Q: The target is Mini-ribonuclease 3 from Mammaliicoccus: MDKQSIKMLNPLSLAYMGDSILDTYVRKYIILKIKGKPNRLHQLSKQYVSAKGQAYVLNVLLEEDFFDEEELAIIKRGRNAKSYTKAKNTDIQTYRKSSAIEAVIGYLYLNDETERLELLINKMIEITEERVNTNG

The starting binder is a nanobody, numbered sequentially along its chain: QVQLVESGGGLVQPGGSLRLSCAASGFTFRLYSMIWVRQAPGKGPEWIAYIYMRGSIIRDDSTKGRFTISRDNAKNTLYLQMTSLKPEDTALYYCARYASVLTETFYRGPGTQVTVSS

Predicted starting complex, target first:
């Protein structure tokens, strides 16, 4: 599948892939860096993969002009995509933002943009670390 | 190409103060966390302070609050304010940026020597 075809995939499908990829990188980071017990590892991973945490990261990266033109287009489509998730469990704007950043991850992964993907993942980890370590 | 260039080191008497600078280029400075590290002769590297991209800091307690990291994103510059300097603070001081948090790899500068002696 070529890059134009991947870019035009349904944003929720891109986010479906991105959710798995983010979780994979976060689990690797936690296991190698923090060296916690299994139940502690699960609690720690929630800080990095939660819809609220992902929405916060998206806001920070947008404020800092991190994303290029193609990534911004994916974000805009992802924020406008109709969701069928359980709305009562998550604020709709928070869910849309988390789905949008996951769609960028899915896009970068499917396009084999490994260097850009890892840069984004590193930024998400760093921003999350600042949020949880300084906001108490 | 990532470049980090430290300055502000030198010879200073015990109890004195120094301000180290790290000029950054070749990357978007405001998007990266930064770190000050020192290495005394015959010892391994010792991190001193870490500053997140938005300005929050983590300090190593061994300096007992005498060293303060800060950044000026408009000038692409990282700072280390050192006060109440002691002979044991004598070291090569350098700034660093993660190349990857996932692999714990770094870009670092050549460093600036700080010597605390009567």
């Amino acid at each position: 599948m070529d890059k134009q075809s991947i870019k035009m995939l349904n944003p929720l499908s891109l986010a479906y892939m991105g959710d798995s990829i983010l979780d994979t990188y976060v689990r690797k980071y936690i296991i190698l860096k923090i060296k916690g017990k299994p139940n502690r590892l699960h609690q720690l991973s929630k800080q990095y993969v939660s819809a609220k945490g992902q929405a916060y990261v998206l806001n920070v990266l947008l404020e800092e002009d991190f994303f290029d033109e193609e990534e911004l287009a994916i974000i805009k489509r992802g924020r406008n995509a109709k969701s069928y998730t359980k709305a009562k469990n998550t604020d709709i704007q928070t869910y849309r933002k988390s789905s949008a950043i996951e769609a960028v991850i899915g896009y970068l992964y499917l396009n084999d943009e490994t260097e850009r993907l890892e840069l984004l993942i590193n930024k998400m980890i760093e921003i999350t670390e600042e949020r949880v370590n300084t906001n108490g | 190409q990532v470049q980090l260039v430290e300055s502000g080191g030198g010879l200073v008497q015990p109890g004195g103060s120094l301000r180290l600078s790290c000029a950054a280029s070749g990357f978007t400075f405001r998007l990266y966390s930064m770190i000050w590290v020192r290495q005394a002769p015959g010892k391994g590297p010792e991190w001193i302070a870490y500053i997140y991209m938005r300005g929050s800091i983590i300090r190593d307690d061994s300096t007992k609050g005498r060293f303060t990291i800060s950044r000026d994103n408009a000038k692409n510059t990282l700072y280390l304010q050192m006060t109440s300097l002691k002979p044991e603070d004598t070291a090569l001081y350098y700034c660093a940026r993660y190349a990857s948090v996932l692999t714990e790899t770094f870009y670092r500068g050549p460093g600036t020597q700080v010597t605390v002696s009567s």

A: All structures and binding changes here are computed predictions, not laboratory measurements.

Q: The first round swaps V101→L in the binder's CDR3. How does that alter the interaction?

A: The predicted interaction is about the same, so valine stays. Valine rests against target Y29 and E126, while leucine lies against N122, I125 and E126. The backbone hydrogen bonds from binder positions 101 and 102 to target N122 both disappear, so the new packing may only offset what is lost.

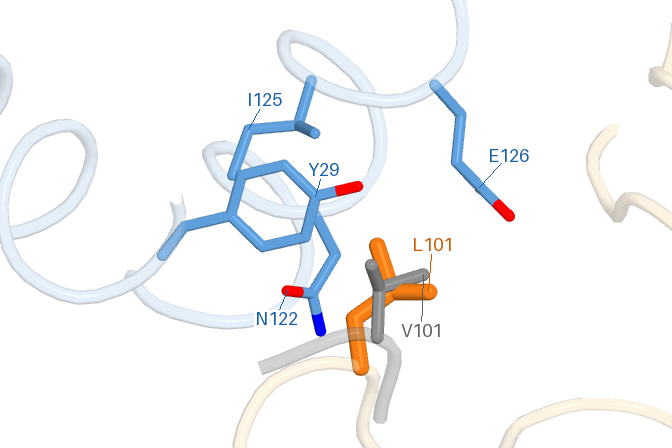
V101→L beside target Y29, N122, I125 and E126, with the old side chain gray, the new one orange and target residues blue. Dashes in these pictures mark polar contacts in a single prediction; the text counts only contacts that most of the models share.

Q: Is a variant with L31→Y in CDR1 and E104→L in CDR3 the better binder?

A: No, it is predicted worse, and neither swap is kept. Binder L31 sits against target E64, its backbone hydrogen-bonded to K123, while binder E104 only grazes target K33. The variant cannot be placed reliably, and the loss cannot be assigned to either swap.

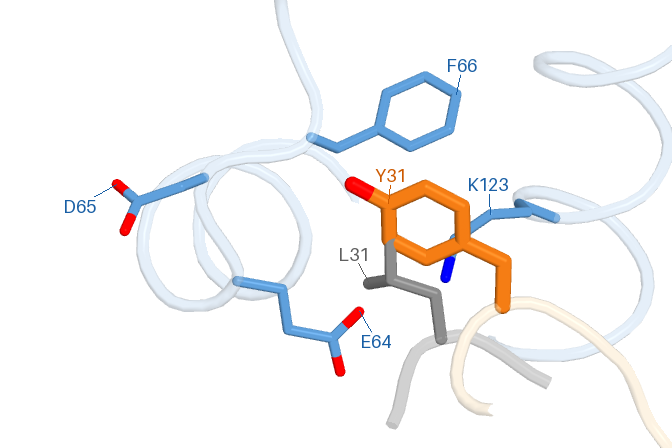
L31→Y near target E64, D65, F66 and K123.

Q: How does S33→G in CDR1 rank against the best design so far?

A: Above it in predicted binding, so glycine is carried forward. Serine hydrogen-bonds to target E126 through both backbone and side chain, whereas glycine hardly reaches it. The contacts do not explain this gain.

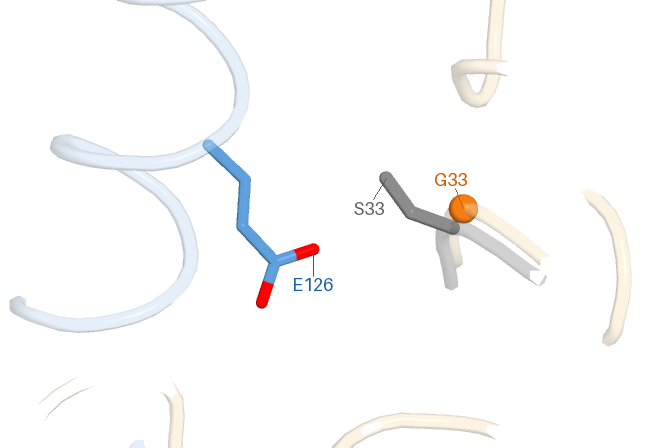
S33→G beside target E126.

Q: Does L102→M in CDR3 leave binding intact?

A: Yes, predicted binding is essentially untouched, and leucine stays. Both residues contact target Y25, N122 and I125 and make the backbone hydrogen bond to N122. Methionine trades target Y29 for E118, suggesting that this patch accepts more than one hydrophobic shape.

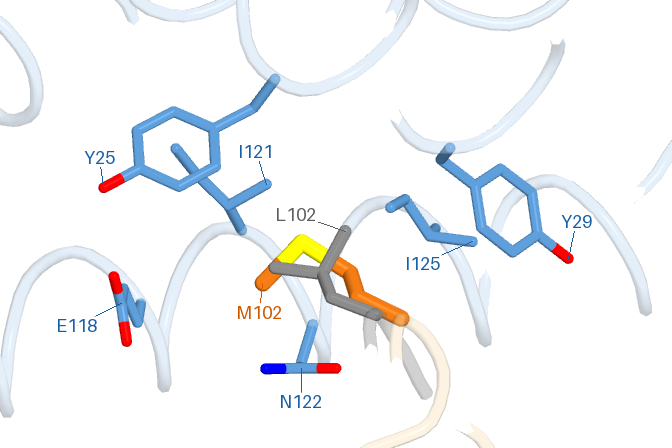
L102→M among target Y25, Y29, E118, N122 and I125.

Q: What do R30→K in CDR1 and Y52→K in CDR2 together do to the interaction?

A: The predicted interaction is greatly diminished, and both are dropped. Binder R30 forms a salt bridge with target E64 and hydrogen-bonds to its backbone. Binder Y52 lies over target E129 and E130 and hydrogen-bonds to N133. Lysine offers neither arginine's forked head nor tyrosine's ring, and either absence could explain why no dependable complex emerges.

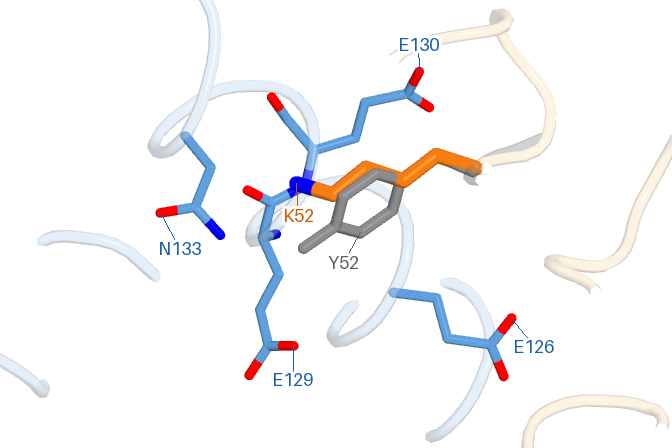
Y52→K laid onto the earlier design's pose, near target E126, E129, E130 and N133.

Q: Is S56→G in CDR2 predicted to give a better binder?

A: Yes, predicted better, and it joins G33 in the design. Glycine gives up serine's side-chain hydrogen bond to target E130 and its packing against E130 and T134, but keeps the backbone bond to E130. Binder Y52 now reaches target T134, and binder L102 reaches target I121. Removing the side chain may let the binder settle closer.

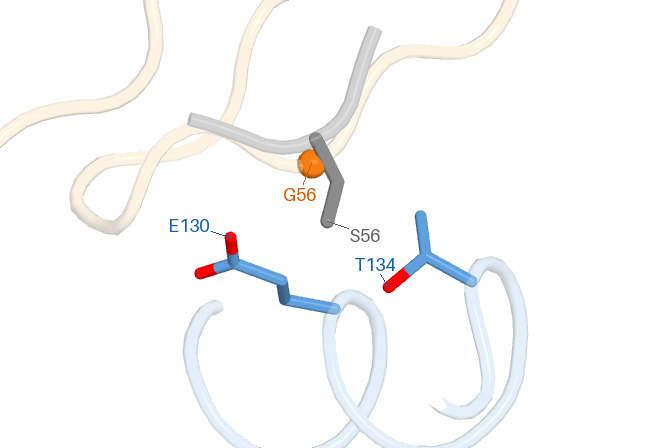
S56→G beside target E130 and T134.

Q: Where does S100→L in CDR3 rank against the best design so far?

A: Far below it in the prediction, so serine stays. Serine only brushes target N122, while leucine spreads over Y29, I125 and E126. Meanwhile binder V101 loses its packing on target Y29 and E126, and binder L102 loses target Y25. The larger residue seems to displace its own neighbors.

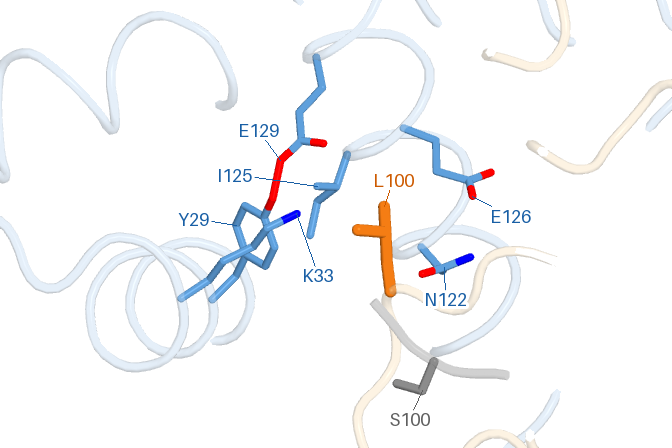
S100→L near target Y29, N122, I125 and E126.

Q: Does binding survive Y52→G in CDR2?

A: No, it is predicted to be severely impaired, and tyrosine is retained. Glycine removes the ring covering target E129, E130 and T134, along with the hydrogen bond to N133, and no reliable binding arrangement remains. That broad contact along the target helix is probably an anchor.

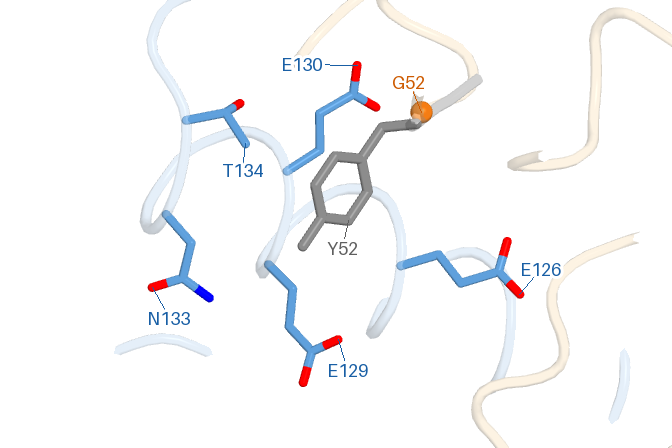
Y52→G facing target E129, E130, N133 and T134.

Q: How do S100→R and L102→D, both in CDR3, change the interaction?

A: They sharply diminish it in the prediction, so neither is kept. Binder S100 scarcely meets the target, but L102 nestles among target Y25, I121, N122 and I125. The variant's placement is uncertain. Aspartate would put a charge on a largely hydrophobic patch, and arginine could crowd the loop, but their effects are not separated.

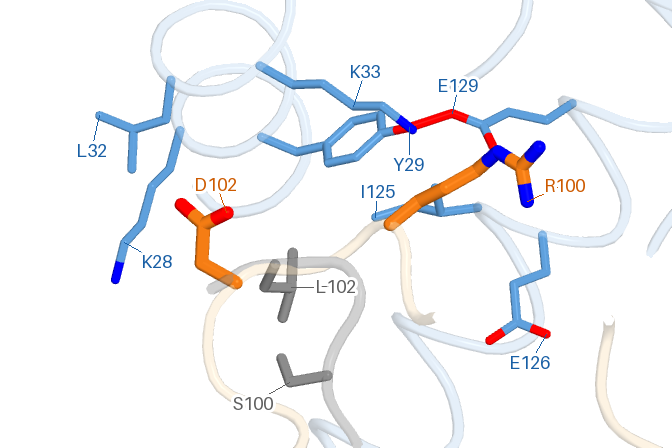
L102→D and S100→R laid onto the earlier design's pose, near target K28, Y29, I125 and E126.

Q: Is the R54→K variant, in CDR2, expected to bind better?

A: No, it is expected to bind worse, and arginine stays. Lysine keeps the packing and backbone hydrogen bond with target E130 but loses arginine's contact with V60 and salt bridge to E63. Binder L102 also slips off target I121 and I125. Positive charge alone appears insufficient without arginine's reach and shape.

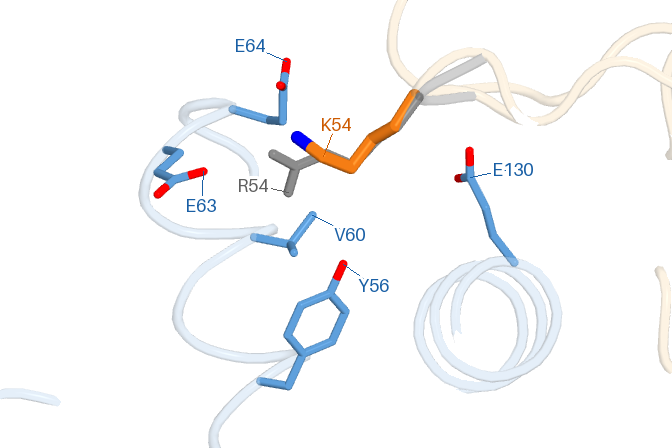
R54→K near target V60, E63, E64 and E130.

Q: How should E104→G in CDR3 be ranked?

A: Above the best design so far in predicted binding, so it is adopted. Both residues make only glancing contact with target K33, so the contacts do not account for the improvement. Shedding a negative charge or freeing the loop might contribute.

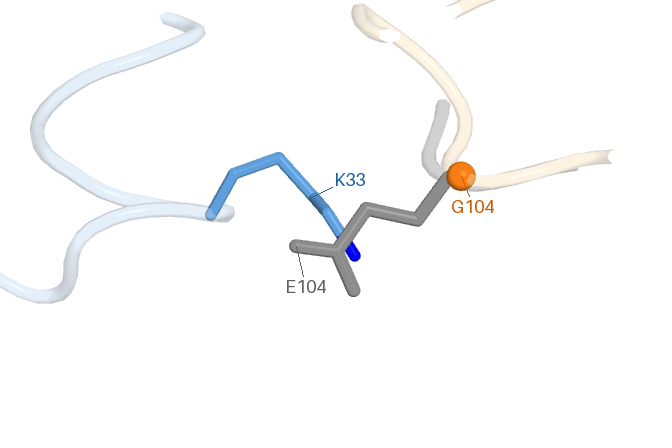
E104→G beside target K33.

Q: Does L31→N in CDR1 leave binding intact?

A: No, predicted binding is badly impaired, and leucine remains. Leucine leans on target E64 and makes a backbone hydrogen bond to K123, whereas the asparagine variant has no trustworthy fit. The two are similar in size, which suggests that leucine's nonpolar surface matters here.

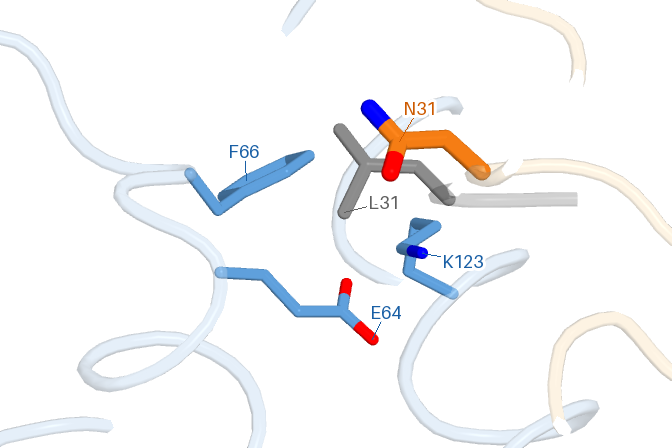
L31→N near target E64, F66 and K123.

Q: What effect does R54→H in CDR2 have on the interaction?

A: The modelled interaction is greatly diminished, and the swap is discarded. Arginine touches target V60, pairs with E63 and bonds through its backbone to E130. With histidine, the binder finds no convincing position. Being shorter and mostly uncharged, histidine probably cannot sustain the salt bridge, which even lysine loses.

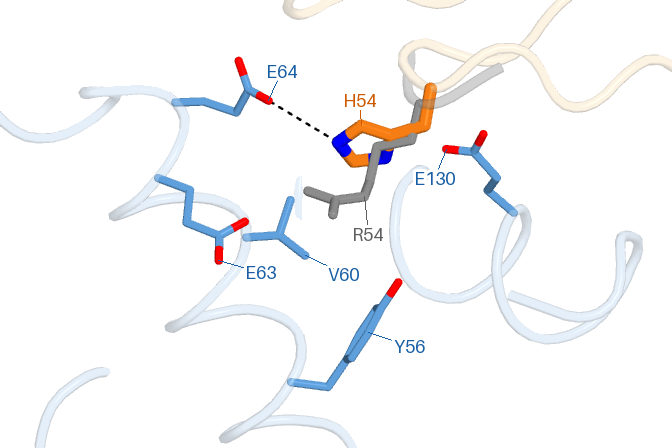
R54→H near target Y56, V60, E63 and E130.

Q: Does Y52→R in CDR2 make the better binder?

A: No, it is predicted far worse, so tyrosine stays. Arginine might seem suited to target E129 and E130, yet tyrosine's packing there and its hydrogen bond to N133 give way to a poorly defined complex. As with glycine, the likely problem is the missing aromatic side chain, for which opposite charge does not compensate.

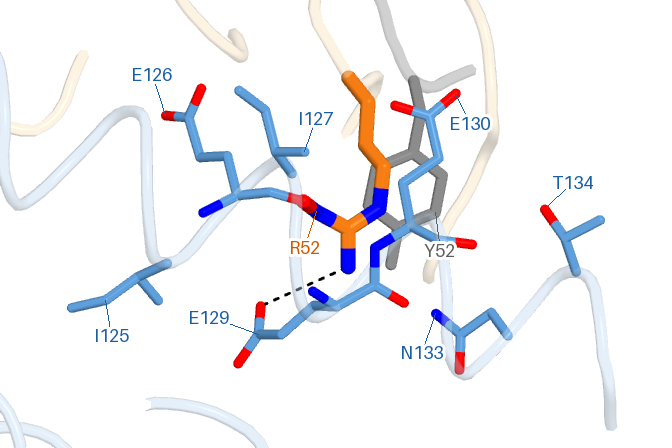
Y52→R facing target E126, E129, E130, N133 and T134.

Q: Where does G56→K in CDR2 stand against the best design so far?

A: Below it in predicted binding, and glycine is kept. Lysine preserves the backbone hydrogen bond to target E130 and adds packing against E130, N133 and T134, but binder Y52 loses target T134. That contact is also absent with serine at 56, so a side chain here may compete with the tyrosine.

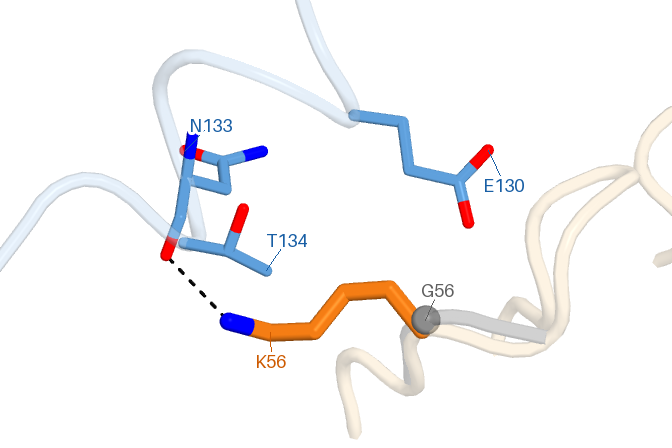
G56→K beside target E130, N133 and T134.

Q: Do M34→L in CDR1 and L102→I in CDR3 together preserve binding?

A: Yes, and they are predicted to improve it, so both are carried forward. Neither residue at binder position 34 has a lasting target contact. Isoleucine at 102 exchanges target I121 for K28 while keeping Y25, Y29, N122, I125 and the backbone bond to N122. Binder Y50 and the G33 backbone also gain hydrogen bonds to target E126. The loops may sit differently, but neither swap can take the credit alone.

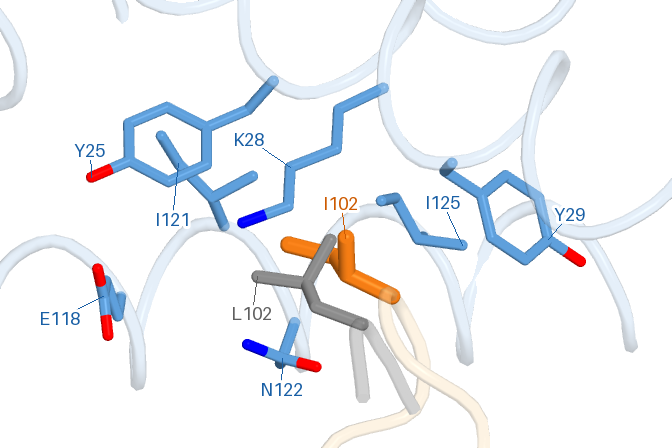
L102→I among target Y25, K28, Y29, I121, N122 and I125.

Q: How does M53→N in CDR2 alter the interaction?

A: It is predicted to be much diminished, so methionine stays. Methionine fits against target E64 and I127, and asparagine replaces that packing with a hydrogen bond to E64. Binder Y32 shifts from target K123 to L119, binder R30 loses its salt bridge to target E64, and binder R54 loses its backbone bond to target E130. Methionine's hydrophobic bulk probably helps seat both loops.

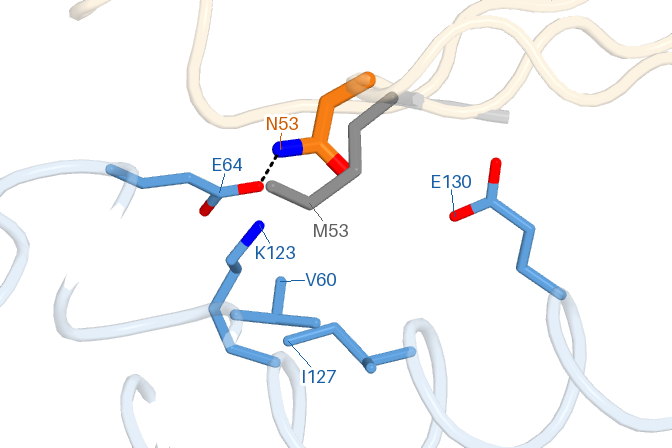
M53→N among target E64, K123, I127 and E130.

Q: Is a variant with R30→P in CDR1 and S100→T in CDR3 the better binder?

A: No, it is predicted far worse, and both swaps are dropped. Proline only skims target E64, losing arginine's salt bridge and hydrogen bond, while threonine, like serine, hardly meets target N122. The contacts point toward binder position 30, although the pairing leaves that unproven.

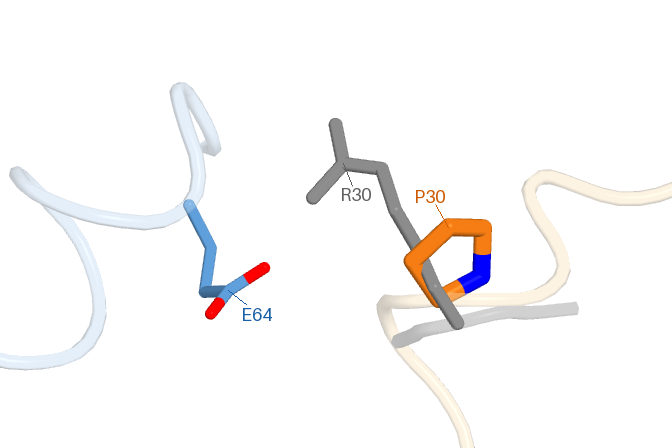
R30→P beside target E64.

Q: Which design is best overall?

A: The one carrying S33→G, M34→L, S56→G, L102→I and E104→G. It is predicted to bind far better than the start, with moderate confidence in its modelled interface.

Its sequence is: QVQLVESGGGLVQPGGSLRLSCAASGFTFRLYGLIWVRQAPGKGPEWIAYIYMRGGIIRDDSTKGRFTISRDNAKNTLYLQMTSLKPEDTALYYCARYASVITGTFYRGPGTQVTVSS

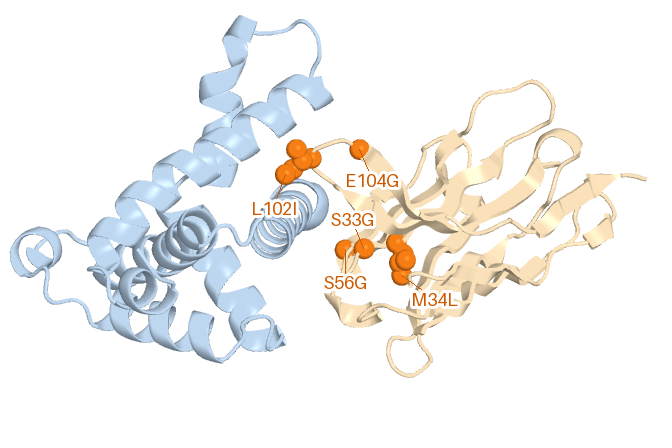
The whole final complex, with the target pale blue, the binder pale orange and side chains that differ from the start as orange spheres.

Q: What does this target want from a binder?

A: On this mostly helical site, the predictions favor arginines at binder positions 30 and 54 for the acidic target pair E63 and E64. Nearby, they favor nonpolar binder L31 and M53 against target E64, with the methionine also reaching I127. Binder position 52 does best as tyrosine, covering target E129, E130 and T134 and bonding to N133. In CDR3, hydrophobic residues at 101 and 102 suit target Y25, Y29 and I125, while their backbones bond to N122.

They also favor small residues around those contacts: glycine at binder 33 and 56, whose backbones bond to target E126 and E130 respectively, glycine at 104 and serine at 100. They disfavor asparagine at binder 31 or 53, bulk at 56 or 100, lysine or histidine at 54, and trading the ring at 52 for a positive charge. An added contact is unlikely to help if it pushes one of these anchors off the target.